Interviewer: The target is a ketosteroid isomerase-like protein from Cyclobacteriaceae: MKNSIFLLLLLSIAGCATESRYTQQSAEIDSIKAAIGHYVNGDWDAYSANYADGATIFFNATEENPATVAETIAAQKLSIEPLSTYSFDRDKEDLEMVVTDEGETWVNYWGTWKGTLAATGEEFVIPVHLTYQFVDGKVVKAYGYWNNTAIQMALMELQEASEMAAMETSE

The starting binder is a nanobody: QVQLVESGGGLVQPRGSLRLSCAASGFFISNYIMSWYRQAPGKEREMVSTIKSSDGSTNYSDSVKGRFTISRDNAKNTVYLHMNSLKPEDTAVYYCNAFSMWDNPWGQGTQVTVSS

Where do they meet?

Designer: On a mostly helical surface around target residues 71–82 and 146–163. Numbering is sequential along each chain, not by an antibody scheme. Nothing here has been made or assayed, so structures and binding effects alike are predictions.

Interviewer: What does M101Q do? This CDR3 methionine lies against target F59, A75, Q76, S79 and W146.

Designer: Predicted binding is greatly reduced, with no reliable pose. A polar amide probably suits this partly aromatic pocket less than a greasy thioether does.

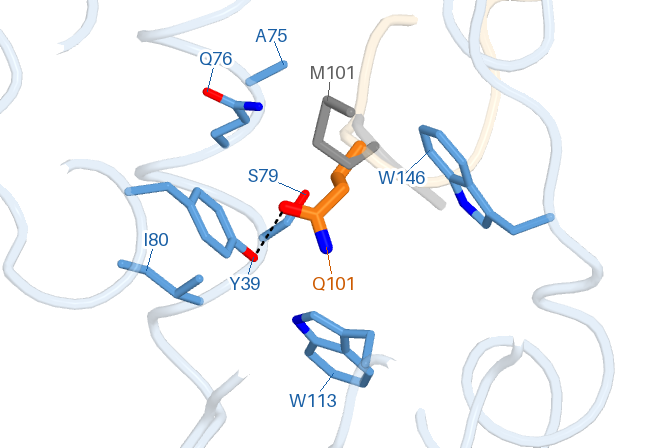
M101Q, with the old side chain gray, the new one orange, and target residues including A75, W113 and W146 blue. Throughout, dashed lines are the polar contacts of just the one model drawn; the discussion ignores those that don't recur across predictions.

Interviewer: And D103G, where the CDR3 aspartate rests on target Q152?

Designer: Computed binding goes up sharply, and this mutant becomes the parent sequence. Glycine only grazes target N148 and Q152, while binder M101 gains a backbone hydrogen bond to target S79. Removing a charged side chain may let the loop settle better.

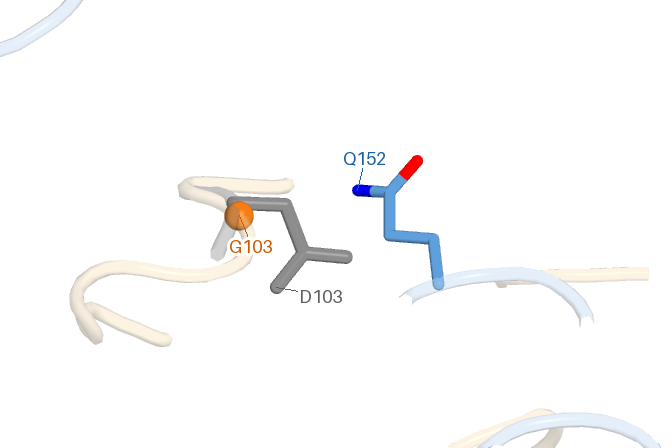
D103G beside target Q152.

Interviewer: What about G26I+Y32L+S53Y? G26's backbone hydrogen-bonds to target Q159, while Y32 skims target L78 and S53 sits against it.

Designer: The mutant is far less likely to bind, by the model, and cannot be placed confidently. Added bulk at 26 or 53 could be responsible.

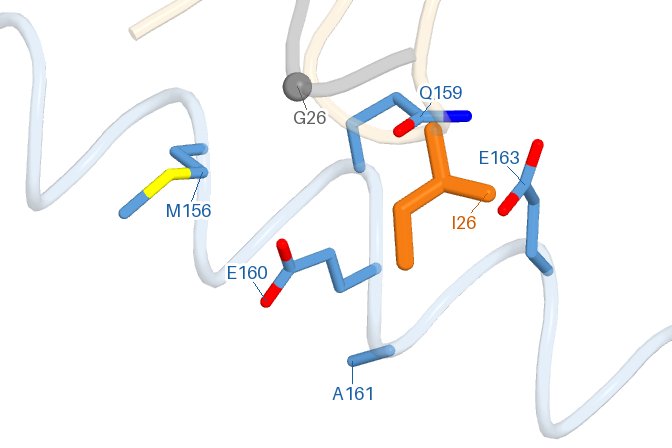
G26I overlaid on the parent pose, near target M156, Q159 and E160.

Interviewer: F99I+S100T+G103D? In CDR3, F99 contacts target A67 and A75, S100 brushes A75 and S79, and G103 brushes N148 and Q152.

Designer: Computed binding drops steeply, leaving no dependable pose. Restoring the aspartate undoes the earlier gain, and losing the aromatic ring may add to the cost.

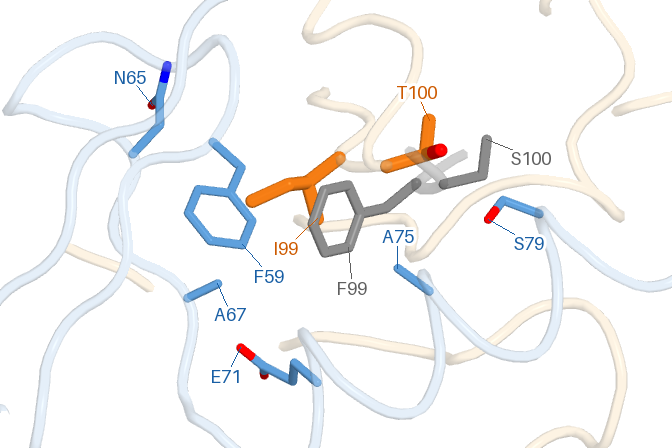
F99I+S100T with target A67, A75 and S79.

Interviewer: How does I33V+S53W+M101N fare? I33 in CDR1 meets target E71, A74 and A75, S53 meets L78, and M101 occupies its pocket.

Designer: It is predicted to be very damaging, and the geometry is uncertain. Another amide at 101 is a plausible cause, though not an isolated one.

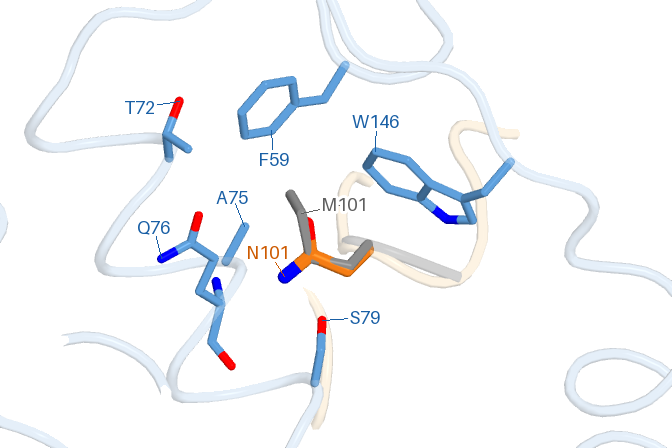
M101N overlaid on the parent pose, among target F59, Q76 and W146.

Interviewer: Take K52R+S54R+W102F. In CDR2, K52 grazes target A74 and S54 contacts L78. W102 nestles against target S79, W113, I151 and L155, and hydrogen-bonds to S79's backbone.

Designer: Predicted binding is much reduced, with no trustworthy complex. Phenylalanine lacks the indole NH for that bond, though the arginines may also contribute.

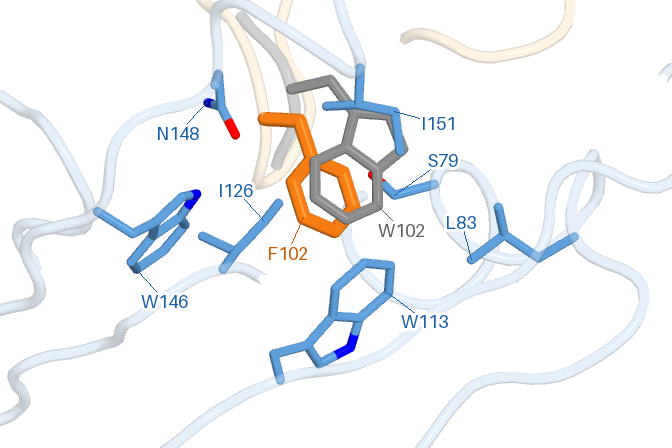
W102F overlaid on the parent pose, near target S79, W113 and I151.

Interviewer: And N31Q+S53F+W102K? N31 in CDR1 hydrogen-bonds to target E81 and touches P82, S53 lies on L78, and W102 fills its pocket.

Designer: Computed binding falls a long way, and no clear pose emerges. I suspect the charged lysine in a largely hydrophobic site, but the mutations cannot be separated.

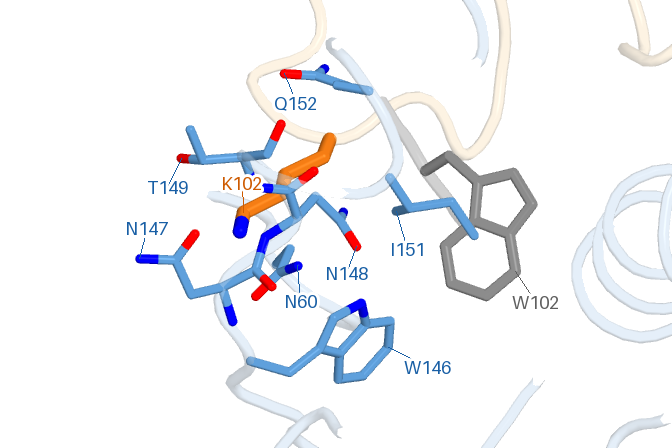
W102K overlaid on the parent pose, near target W146, N148 and I151.

Interviewer: F27I+I33S+M101L? F27 lightly touches target Q159, I33 lies on the helix around A74, and M101 reaches F59 and W146.

Designer: The model makes binding much less likely and gives no firm placement. Serine gives up hydrophobic surface, and branched leucine may not fit where flexible methionine does.

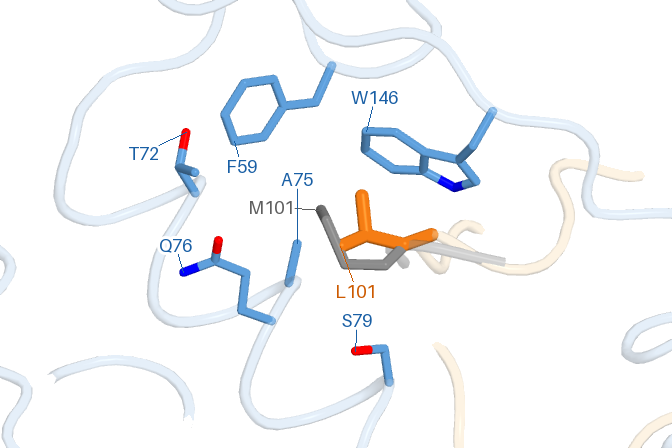
M101L among target F59, A75 and W146.

Interviewer: What does N31F do, given the asparagine's hydrogen bond to target E81 and contact with P82?

Designer: It is predicted to be tolerated, with essentially no change, so the parent sequence stays. The ring lies against E81 and P82, and that packing perhaps offsets the lost bond.

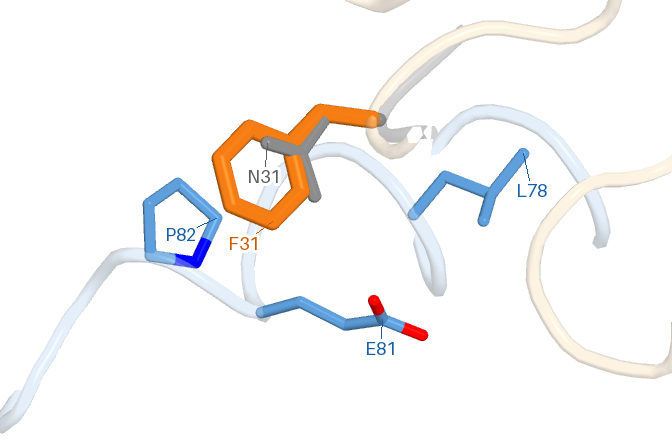
N31F with target L78, E81 and P82.

Interviewer: I33R+M101T+W102V changes the contact with target E71, A74 and A75, plus both CDR3 pocket residues. What follows?

Designer: A large fall in computed binding, without a credible pose. Short, branched side chains probably underfill the pockets, and arginine may crowd the helix.

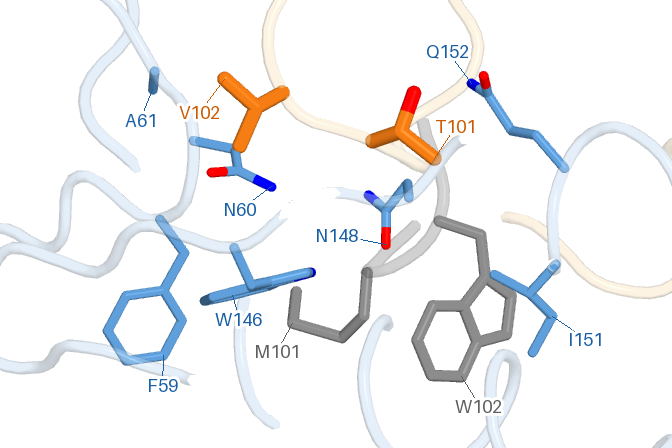
M101T+W102V overlaid on the parent pose, near target F59, W146 and I151.

Interviewer: And F27W, where the phenylalanine only skims target Q159?

Designer: Predicted binding is strongly reduced. Tryptophan finds no lasting contact, and two backbone hydrogen bonds disappear: binder Q1 to target E160, and binder M101 to target S79. Position 27 may help shape CDR1, so a larger ring could shift the whole binder.

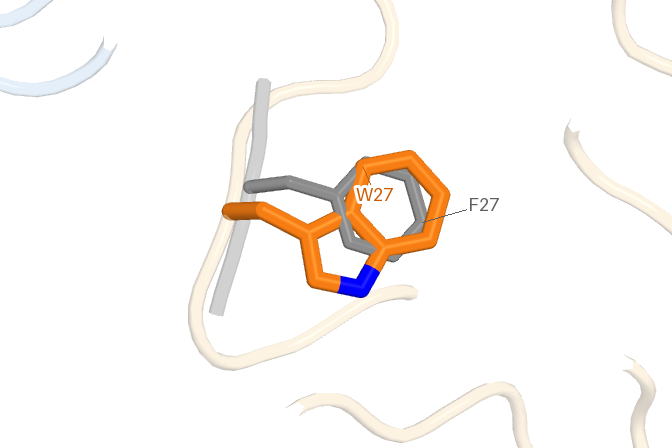
F27W, with the parent overlaid on the mutant's pose and no target residue close enough to draw.

Interviewer: What about S53Y alone, at the serine resting on target L78?

Designer: It is predicted to be severely damaging, with no settled pose. There seems to be little room for a ring, which fits the earlier mutants with aromatics at 53.

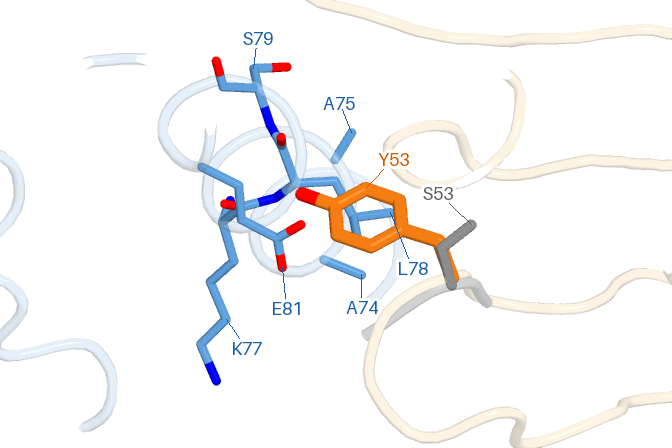
S53Y overlaid on the parent pose, near target A74, L78 and E81.

Interviewer: K52Y+S54F+S100I? K52 is just touching target A74, S54 sits on L78, and S100 skims A75 and S79.

Designer: Computed binding goes down heavily, and the placement is unresolved. These bulkier side chains may crowd the same target helix.

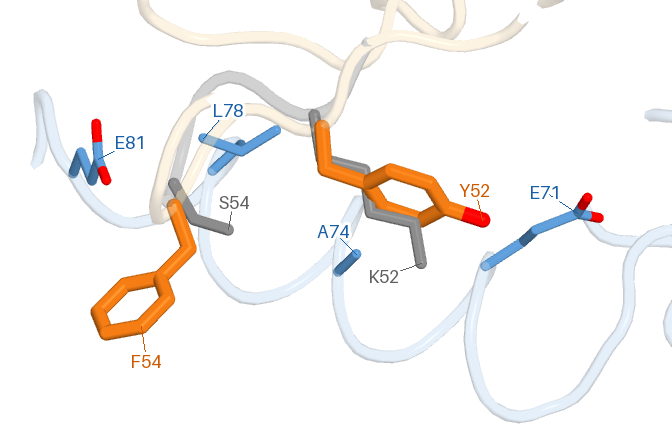
K52Y+S54F overlaid on the parent pose, near target A74, L78 and E81.

Interviewer: How about G26Q, at the glycine whose backbone bonds to target Q159?

Designer: By the model, binding is far less likely. Glutamine reaches target M156, but the Q159 bond goes, as do the backbone bonds from binder Q1 to target E160 and binder M101 to target S79. Glycine probably permits a loop shape that glutamine and isoleucine resist.

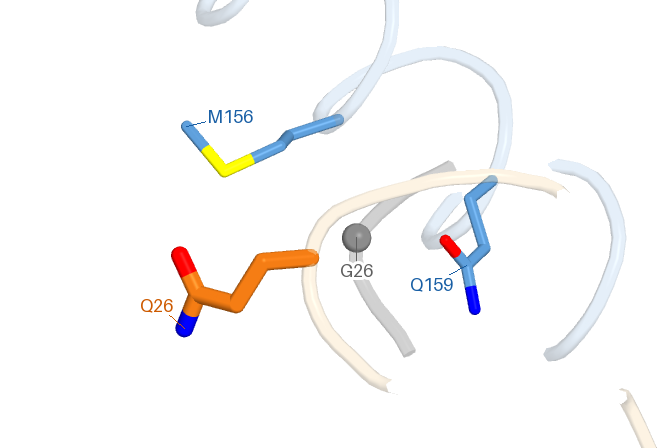
G26Q with target M156 and Q159.

Interviewer: And F27L+S30A+S54Q? F27 grazes target Q159, S30 grazes L78 and E81, and S54 contacts L78.

Designer: Predicted binding is greatly reduced. Q54 hydrogen-bonds to target E81 and some packing is gained elsewhere, but binder Q1 and G26 lose their backbone bonds and F28 leaves target L78. A disturbed CDR1 may outweigh the gains.

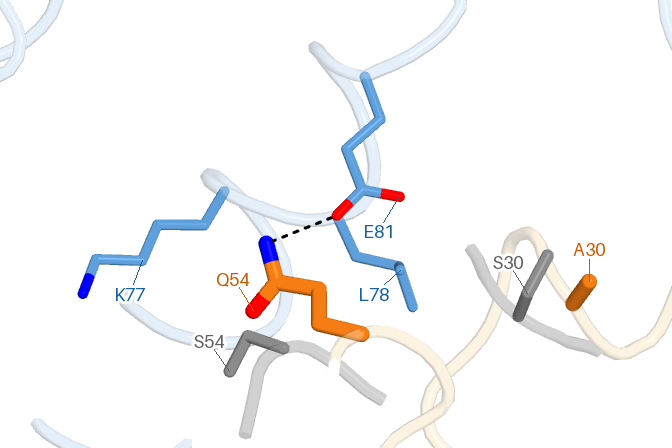
S30A+S54Q with target K77, L78 and E81.

Interviewer: What of S30R+I33L+S54P? S30 skims target L78 and E81, I33 meets E71, A74 and A75, and S54 rests on L78.

Designer: Predicted binding is improved, making this the parent sequence. R30 and P54 only brush target L78 and E81, L33 keeps E71 and A74, and binder S100 gains a hydrogen bond to target S79. Proline might steady CDR2, but the contacts do not clearly explain the gain.

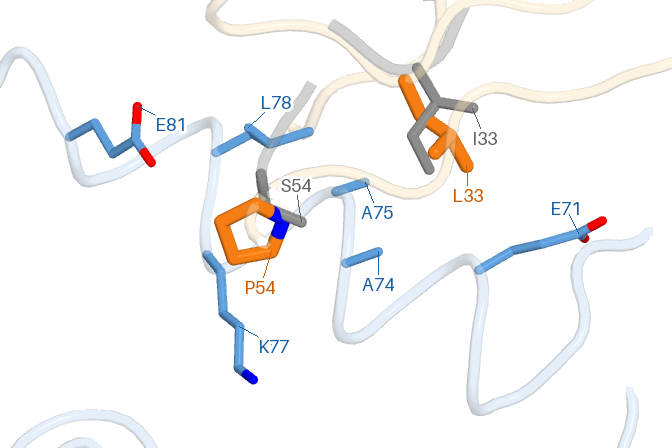
I33L+S54P with target E71, A74, L78 and E81.

Interviewer: R30N+L33R+W102L? R30 brushes target L78 and E81, L33 contacts E71 and A74, and W102 still bonds to S79 in its pocket.

Designer: Computed binding plunges, with no convincing pose. Leucine cannot supply the indole's breadth or hydrogen bond, though arginine at 33 is again a suspect.

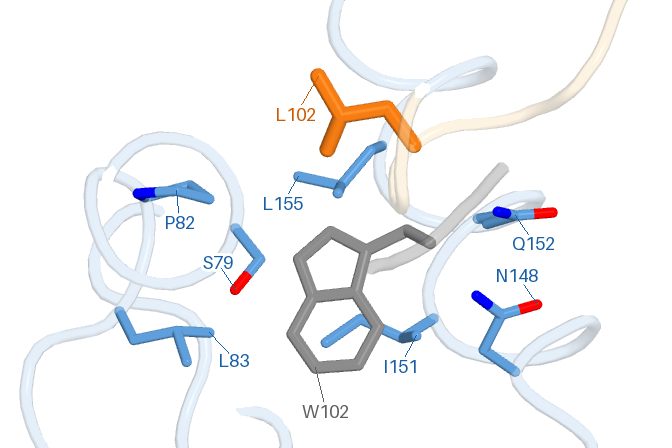
W102L with target S79, I151 and L155.

Interviewer: And N31F+K52N+P54K? N31 bonds to target E81 and touches P82, K52 now has no consistent contact, and P54 skims L78 and E81.

Designer: This is predicted to be advantageous and becomes the parent sequence. F31 lies against target E81 and P82, N52 meets L78, and K54 forms a salt bridge with E81. Binder S53 loses its L78 contact and S100 its S79 bond. The charge pair may help, but no single mutation can be credited.

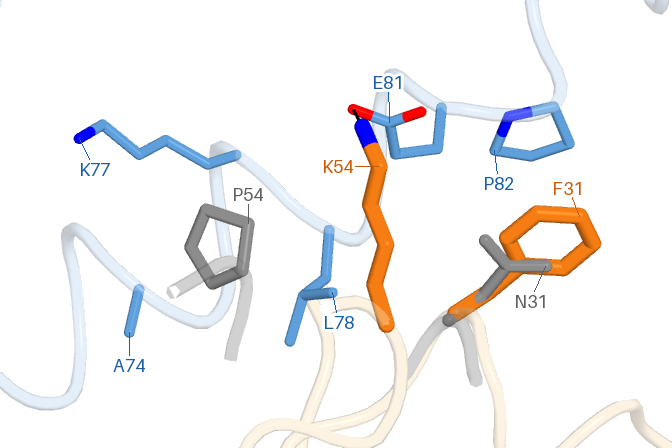
N31F+P54K with target L78, E81 and P82.

Interviewer: Which design comes out best?

Designer: That one, with predicted binding far above the start and a confidently modelled interface. It carries S30R+N31F+I33L+K52N+S54K+D103G: QVQLVESGGGLVQPRGSLRLSCAASGFFIRFYLMSWYRQAPGKEREMVSTINSKDGSTNYSDSVKGRFTISRDNAKNTVYLHMNSLKPEDTAVYYCNAFSMWGNPWGQGTQVTVSS

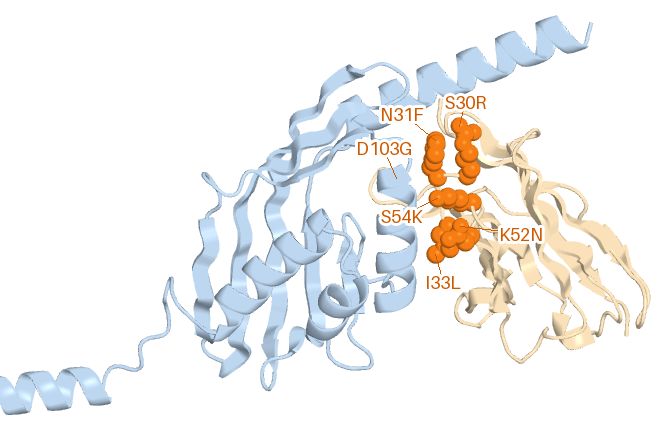
The final complex, with the target pale blue, the binder pale orange, and side chains that differ from the start as orange spheres.

Interviewer: So what does this target want from a binder?

Designer: The predictions favor a CDR3 with flexible, hydrophobic M101 against target F59 and W146, W102 filling the neighboring pocket and bonding to target S79's backbone, and glycine at 103. Binder F99 and L33 supply hydrophobic contact around target A74 and A75. In CDR1, they favor keeping G26, F27 and F28 by the helix bearing target Q159. Around target L78, E81 and P82, they favor aromatic F31, compact polar N52 and positive K54 as a set.

They disfavor an amide at 101, aspartate at 103, a ring at 53, larger residues at 26 and tryptophan at 27. Every mutant replacing W102 also loses predicted binding, though always alongside other mutations.